# A nanobody interface with a Planctomycetaceae carrier domain

## The starting complex

The starting design was a 124-residue nanobody (VHH) against a carrier domain-containing protein from Planctomycetaceae. All structures and outcomes described here were computed, and none was measured experimentally.

Target sequence: MQKTEFLELLDELFDLQPGTVQATDDIQKIPGWGSLSFVGLIALIDEEYGVEISPTQILGSGQVNELITQIQTALTARQAA

Starting nanobody: QVQLVESGGGLVQAGDSLTLSCAASGRTSSISALGWFRQHPGKEREFVASITSSRGSTYYADSVKGRFTISRDDVKNMVYLQMNSLKPEDTAVYYCAAVVIERVGPRREFYFYWGQGTQVTVSS

The predicted pose of the binder on its target:
Amino acid sequence: MQKTEFLELLDELFDLQPGTVQATDDIQKIPGWGSLSFVGLIALIDEEYGVEISPTQILGSGQVNELITQIQTALTARQAA
Amino acid sequence: QVQLVESGGGLVQAGDSLTLSCAASGRTSSISALGWFRQHPGKEREFVASITSSRGSTYYADSVKGRFTISRDDVKNMVYLQMNSLKPEDTAVYYCAAVVIERVGPRREFYFYWGQGTQVTVSS
Repeated sequence: MQKTEFLELLDELFDLQPGTVQATDDIQKIPGWGSLSFVGLIALIDEEYGVEISPTQILGSGQVNELITQIQTALTARQAA
Repeated sequence: QVQLVESGGGLVQAGDSLTLSCAASGRTSSISALGWFRQHPGKEREFVASITSSRGSTYYADSVKGRFTISRDDVKNMVYLQMNSLKPEDTAVYYCAAVVIERVGPRREFYFYWGQGTQVTVSS
């Protein structure tokens, strides 16, 4: 998983110019964050990475880099299974 | 391009069960995820549950986990919310929602749809 590729996916989800979302951004403060983008994020992660990240993990991540870490951890665990 | 219609709401007593249904029509093959939200009086809509199309993965808010179950019937284009052990705190308008993710060249476009809502009232 490339960090910059995931940031670009978030730019797309929030309908922002490429390069807008940064790893240090608070997810819940990104312009366009809300109920529907939250479900969009869940669907995006499932489709792109084939891993399950719970709503609690997403909401508890704070910064985007913490969410990236959780996705990377889930990918590693899936490979071990 | 996607229409959602909820049904099954009503008045029940604490401890009862209730099943909500959401009928999807239109370009339903494009749906990437379906979900349920609820809105308490005077508050913003909050996430309840979702199910993804790609893997059928289910996700729940902590407040309903263990009591609510989301499921779908792909043949009928229906999504269901089974609500067990209902509490007065579950009183809200419940909305069905859909997310469509489409690739347009190198970029993805996200489209969001809501249903009209169905009232659930749980009396103590």

Residues are numbered sequentially along each chain, without an antibody numbering scheme. The nanobody lay across the target helix running from S35 to E48. Binder framework residues F37 and F47 covered target V39, CDR2 formed hydrogen bonds around target D46 and E52, and CDR3 reached over target L36 and L44 to E12 and L13 on a neighbouring helix.

Each candidate was made from the incumbent, the best design at that point, and compared with it. Substitutions are always in the binder, and the residues they contact are the target's.

## CDR3 and the flanking loops

Candidate 1 combined A97→G, F110→Y and F112→V in CDR3. A97 had grazed L36, F110 had packed against E12, L13 and L44, and F112 against L36 and S37. Its predicted binding was judged worse than that of the starting design. G97 made no stable contact, Y110 lost L44 and V112 lost S37. Thinner nonpolar packing was a plausible cause, although no single substitution could be blamed.

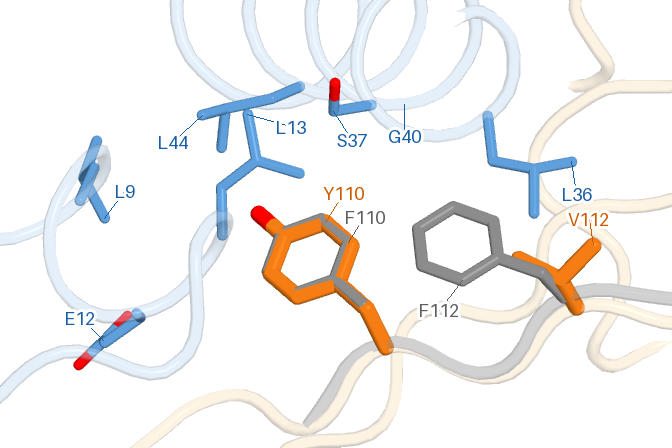
F110→Y and F112→V near target L13, L36, S37 and L44, with old side chains in gray, new ones in orange and target residues in blue. Here and below, any dashes link polar atoms that lie close in one sampled model; the text goes by what most predictions agree on, which may be fewer bonds.

Candidate 2 carried T52→K, R107→N and F110→W. T52 had hydrogen-bonded to D46, R107 to the backbone of D11 and L16, and F110 had rested on E12, L13 and L44. Swapped into the incumbent, these changes severely impaired predicted binding. K52 formed a salt bridge with D46, but binder S54 and R55 lost contacts there. N107 only brushed E12, and W110 traded E12 for G40. The long lysine may have crowded the polar network around D46.

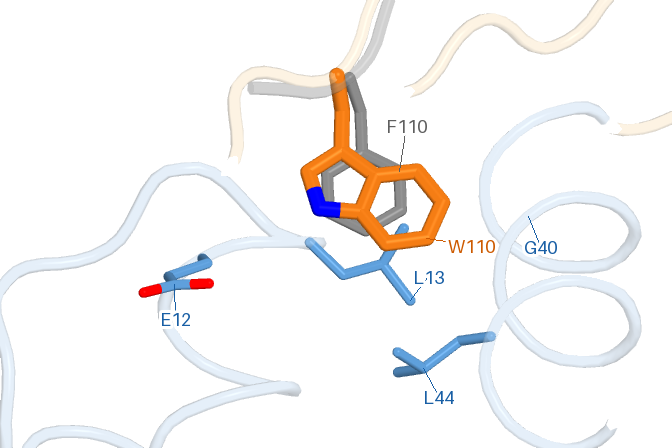
F110→W beside target E12, L13, G40 and L44.

Candidate 3 paired A33→Q in CDR1 with S54→L in CDR2. A33 had lightly touched V39 and A43, while S54 had hydrogen-bonded to D46. Binding was expected to stay about level with the incumbent, which was retained. Q33 bonded to the V39 backbone and packed on A43, and L54 lay against E47. Either the serine's hydrogen bond mattered little or the new contacts offset its loss.

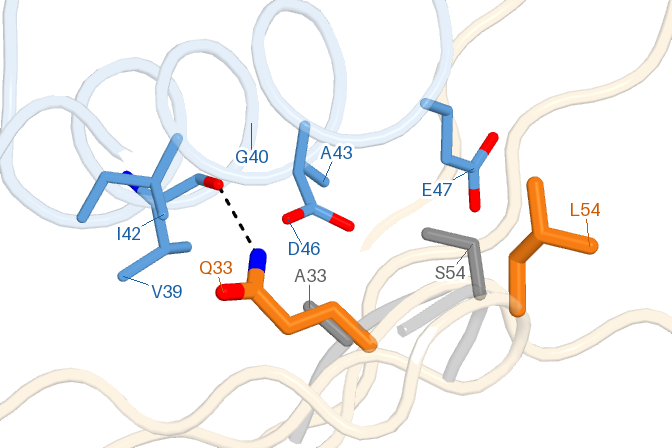
A33→Q and S54→L near target V39, A43, D46 and E47.

Candidate 4 introduced R55→Y, V99→S and F110→Y. R55 had made a salt bridge with D46 and a hydrogen bond to the G50 backbone, V99 had covered V39 and G40, and F110 had met E12, L13 and L44. Its predicted binding was judged far worse. The complex could not be modelled with confidence, so no new contacts could be assigned. Removing a charge pair while making nonpolar positions more polar may have been too disruptive.

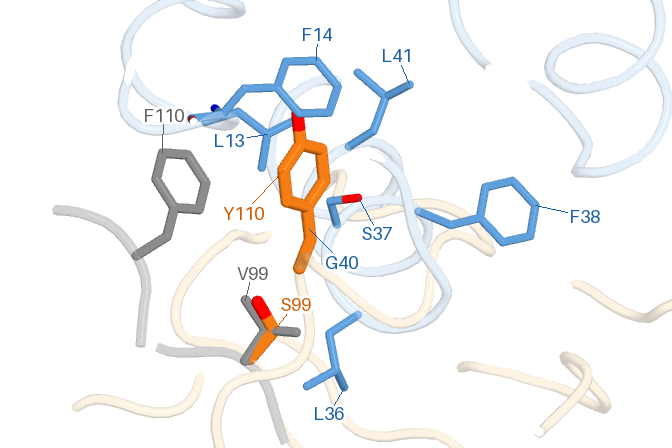
F110→Y and V99→S, with the variant overlaid on the earlier design's pose, near target L13, L36, F38 and G40.

Candidate 5 contained only A33→I, replacing the alanine that just reached V39 and A43. The change boosted predicted binding, and this candidate became the incumbent. I33 packed against V39, I42 and A43, although binder R45 and R107 lost hydrogen bonds to S35 and D11, respectively. The branched nonpolar side chain probably filled space over the helix that alanine had left empty.

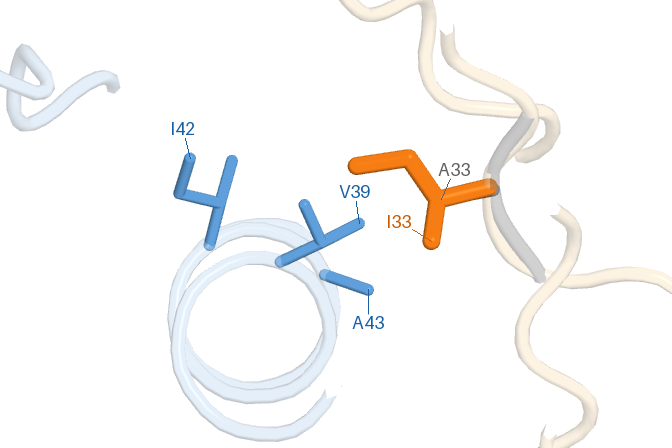
A33→I beside target V39, I42 and A43.

Candidate 6 combined P106→S and R107→G. P106 had skimmed E12, and R107 had packed on E12 and bonded to the L16 backbone. Binding was expected to remain about the same, and neither substitution was kept. S106 had no lasting contact and G107 hardly reached E12, suggesting that the arginine contributed less than its contacts implied.

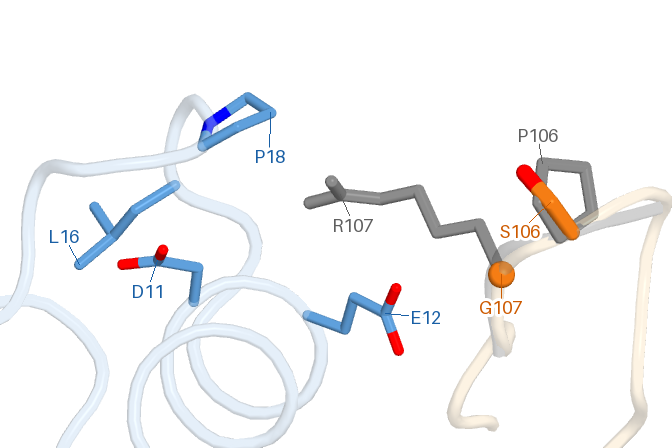
P106→S and R107→G near target D11, E12, L16 and P18.

## The nonpolar helix face and its edges

Candidate 7 carried I33→D, S54→N and F110→I. I33 had covered V39, I42 and A43, S54 had bonded to D46, and F110 had spanned E12, L13 and L44. Against the incumbent, its predicted binding was judged much poorer. D33 lost I42, N54 only grazed D46 and E47, and I110 lost L44. Placing a carboxylate against nonpolar residues was probably costly, though its effect was not isolated.

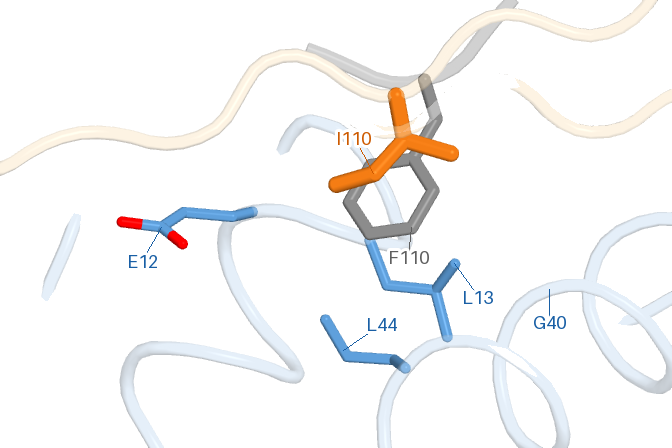
F110→I beside target E12, L13, G40 and L44.

Candidate 8 made the single substitution R107→S, removing the side chain that lay on E12 and bonded to the L16 backbone. This did not appreciably alter predicted binding, and the incumbent stood. S107 made only glancing contact with E12, and binder R108 lost its salt bridge to that residue. These polar contacts were presumably exposed enough for water to replace them cheaply.

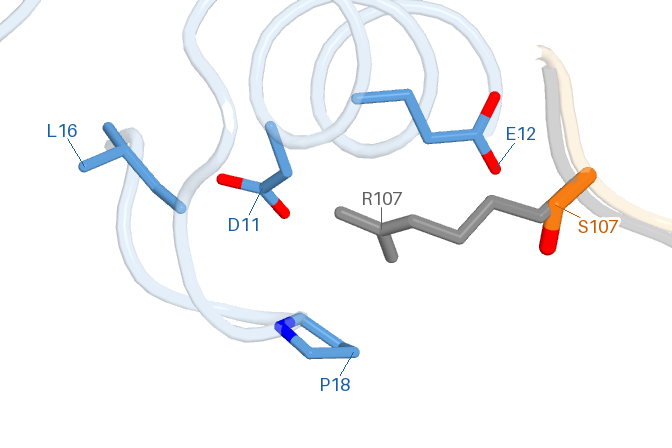
R107→S near target D11, E12, L16 and P18.

Candidate 9 paired I33→L with V99→F. I33 had packed on V39, I42 and A43, and V99 on V39 and G40. Binding was expected to decrease relative to the incumbent. L33 lost I42, F99 moved from V39 toward A43, and binder F47 lost F38 and P55. Both replacements were nonpolar, so shape was the likelier problem, perhaps with the larger ring displacing the framework.

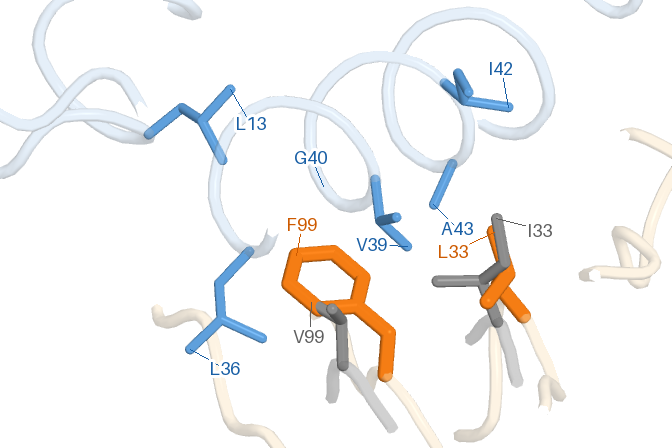
I33→L and V99→F near target V39, G40, I42 and A43.

Candidate 10 changed only F110→V, where the ring had bridged E12, L13 and L44. Its predicted binding was judged worse. V110 retained only L13, and binder V99 lost V39. Valine appeared too short to span the two target helices as phenylalanine had.

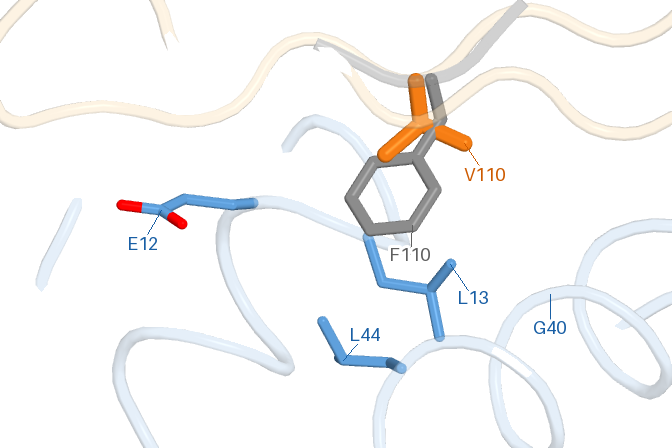
F110→V beside target E12, L13, G40 and L44.

Candidate 11 combined S32→T, I33→L and R55→E. S32 had hydrogen-bonded to E47, and I33 had covered V39, I42 and A43. R55 had bonded to D46 and G50 while lying near the like charge of target R78. Together the changes impaired predicted binding. T32 kept its bond and added A43, L33 lost V39, and E55 still packed on D46 and G50 but bonded to neither. Setting an acid beside D46 probably outweighed any relief of repulsion from R78.

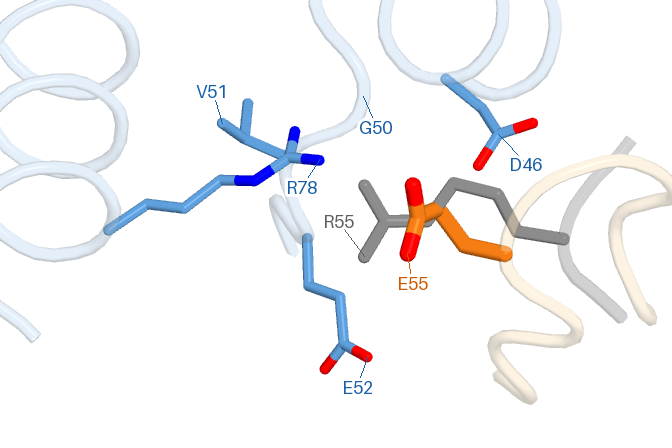
R55→E near target D46, G50, E52 and R78.

## The CDR3 base and the CDR2 loop

Candidate 12 introduced S54→R, Y111→S and F112→L. S54 had bonded to D46, Y111 had made no stable contact, and F112 had packed on L36 and S37. Binding was expected to increase, and all three substitutions passed into the new incumbent. R54 lightly touched E47, S111 grazed L36, and L112 packed on S35 and L36. Binder V99 gained L36, whereas F110 lost L44. A better fit around L36 or added positive charge near E47 might have helped, but the contributions were not separated.

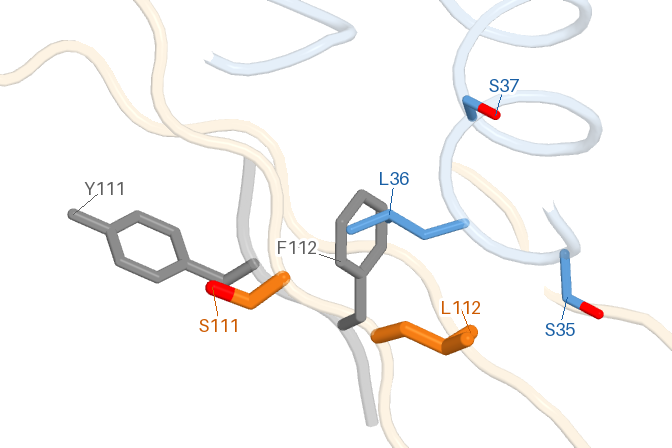
F112→L and Y111→S near target S35, L36 and S37.

Candidate 13 paired T58→L with P106→G. T58 had lacked a persistent contact, and P106 had only skimmed E12. Its predicted binding was judged better, making it the incumbent. L58 and G106 scarcely touched E52 and E12, respectively, so their own contacts did not explain the gain. Binder R108 gained a backbone hydrogen bond to E12 and F110 recovered L44, possibly because a more flexible CDR3 settled differently.

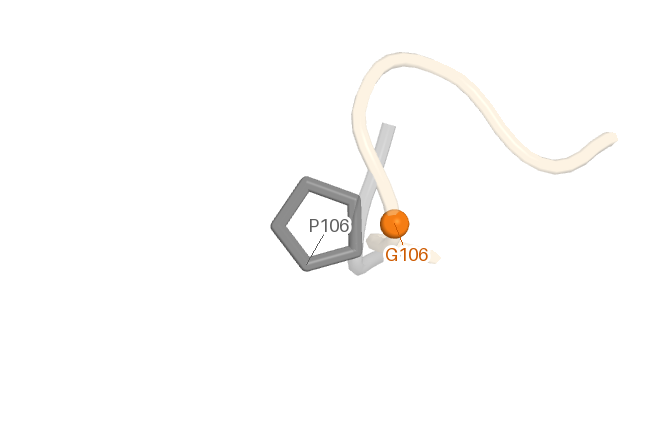
P106→G, with no target residue close enough to be drawn.

Candidate 14 contained only L112→T, at the residue packed against S35 and L36. The change sharply impaired predicted binding. T112 kept only L36, while binder V99 lost L36, F47 lost I42 and Y59 lost its packing on D46. The position seemed to need a larger nonpolar side chain, whose removal was felt across the interface.

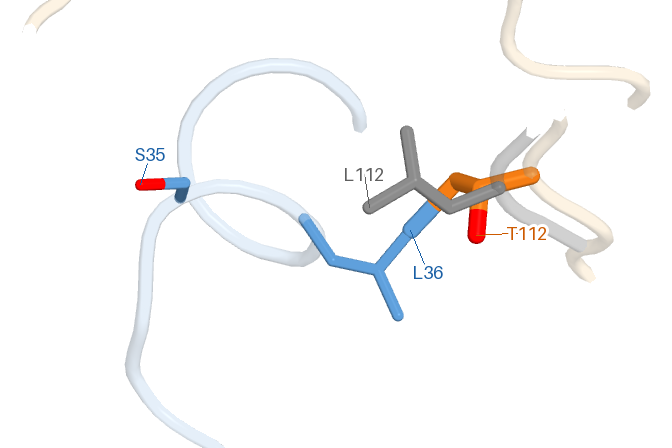
L112→T beside target S35 and L36.

## The acidic patch and the CDR3 packing site

Candidate 15 carried R55→K, S57→G and F110→Y. R55 had bonded to D46 and G50, S57 had bonded to D46 and E52, and F110 now contacted E12, L13, L36, G40 and L44. Binding was expected to fall below the incumbent's. K55 merely packed on D46, G57 lost the serine's hydrogen bonds, and Y110 again missed L44. Positive charge alone evidently did not preserve the arginine's interactions in this setting.

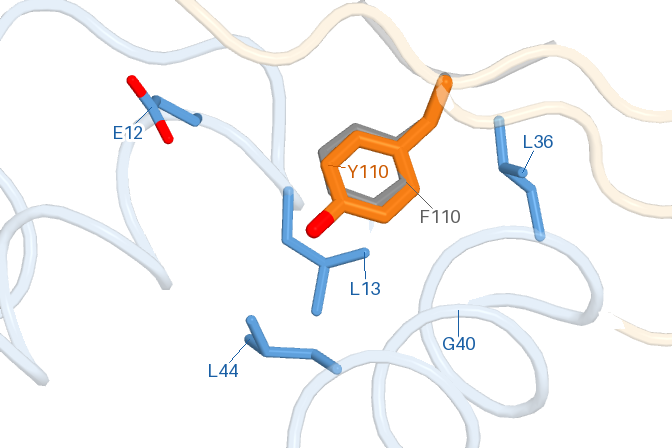
F110→Y near target E12, L13, L36, G40 and L44.

Candidate 16 combined Y59→W, F110→M and L112→S. Y59 had packed on I42, D46, E52 and P55 and hydrogen-bonded to D46. F110 had filled the site between L13 and L44, and L112 had covered S35 and L36. Its predicted binding was judged far worse. W59 reached target I53 and S54 but lost D46, M110 touched only L13 and F14, and S112 kept only L36. Given the result with threonine, a small polar residue at 112 may alone have explained much of the decline.

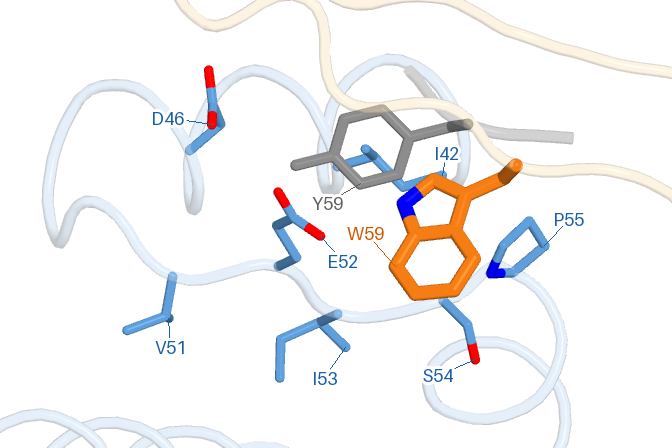
Y59→W near target I42, D46, E52, I53 and P55.

Candidate 17 paired R55→H with R107→G. R55 had engaged D46 and the G50 backbone, and R107 had packed on E12 and bonded to the backbone of D11 and L16. Swapped in together, they greatly impaired predicted binding. H55 hydrogen-bonded to D46 but lost the salt bridge and G50, binder Y59 lost D46, and G107 only brushed E12. Because an earlier incumbent had tolerated glycine at 107, the shorter, largely uncharged histidine was the likelier cause.

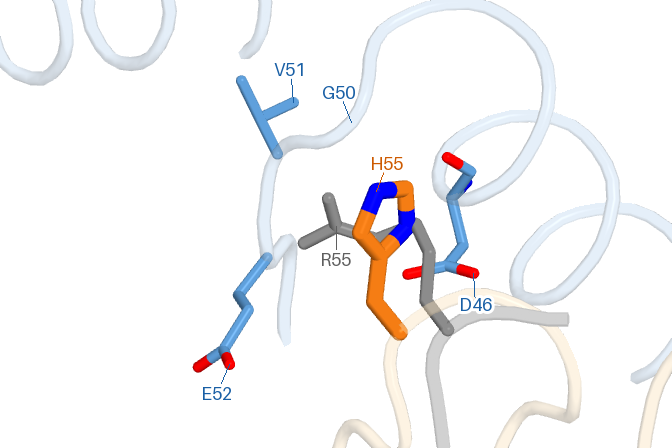
R55→H near target D46, G50, V51 and E52.

Candidate 18 introduced Y59→S and F110→I. Y59 had stretched from P55 to I42, E52 and D46, and F110 from E12 and L13 to L36, G40 and L44. Binding was expected to decrease steeply. S59 retained only P55 and I110 only L13, while binder R55 lost its bonds to D46 and G50. Removing both rings probably left gaps on either side of the target helix.

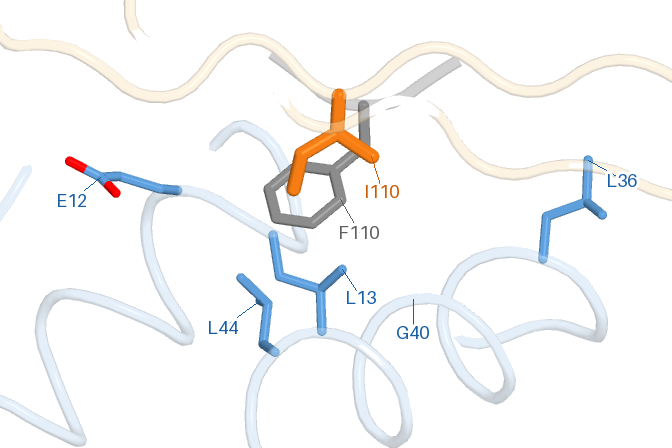
F110→I near target E12, L13, L36, G40 and L44.

Candidate 19 combined T52→R and Y59→H. Both original residues had hydrogen-bonded to D46, and Y59 had also packed on I42, E52 and P55. Its predicted binding was judged far worse. R52 formed a salt bridge with D46, but H59 kept only E52 and binder R55 lost its packing on D46 and G50. As with lysine at 52, a long basic side chain may have crowded its neighbours.

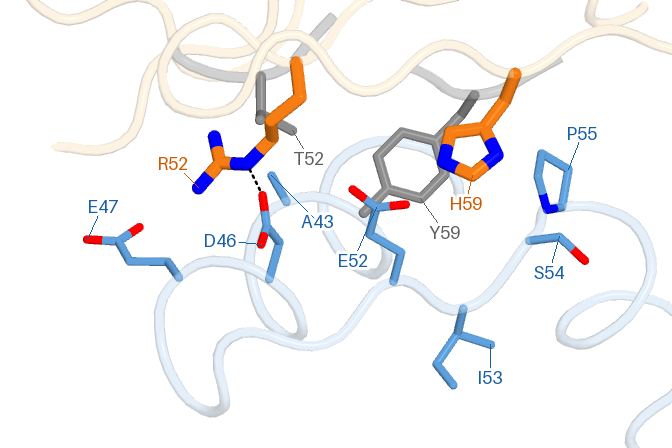
T52→R and Y59→H near target A43, D46, E52 and P55.

## The final complex and what the target wants

The best design overall was candidate 13, which carried A33→I, S54→R, T58→L, P106→G, Y111→S and F112→L. Its interface was modelled with confidence, and its predicted binding was far better than that of the starting design.

Final nanobody: QVQLVESGGGLVQAGDSLTLSCAASGRTSSISILGWFRQHPGKEREFVASITSRRGSLYYADSVKGRFTISRDDVKNMVYLQMNSLKPEDTAVYYCAAVVIERVGGRREFSLYWGQGTQVTVSS

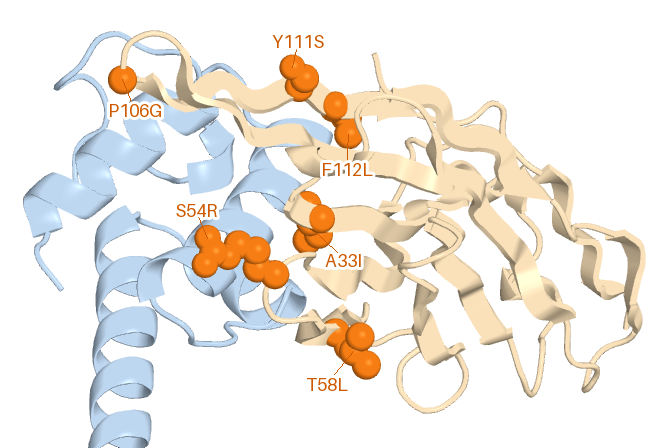
The whole final complex, with the target in pale blue, the binder in pale orange and side chains that differ from the start as orange spheres.

The predictions favored closely fitted nonpolar side chains along the target helix: binder I33 over V39, I42 and A43, L112 against S35 and L36, and F110 between L13 and L44. Single substitutions supported each of these choices. Binder V99 and the framework residues F37 and F47 completed the surface, although the framework pair was never varied.

Around target D46, the predictions favored small hydroxyl-bearing residues at binder positions 52 and 57, arginine at 55 to pair with D46 and reach the G50 backbone, and tyrosine at 59 to combine packing with a hydrogen bond. This evidence was less direct, as these positions changed only in combinations. Binder positions 54, 106 and 107 appeared more permissive.

The changes to avoid, on these predictions, were small polar residues at 112, an acid at 33, long basic residues at 52, and replacement of R55, Y59 or F110, even with a chemically similar side chain.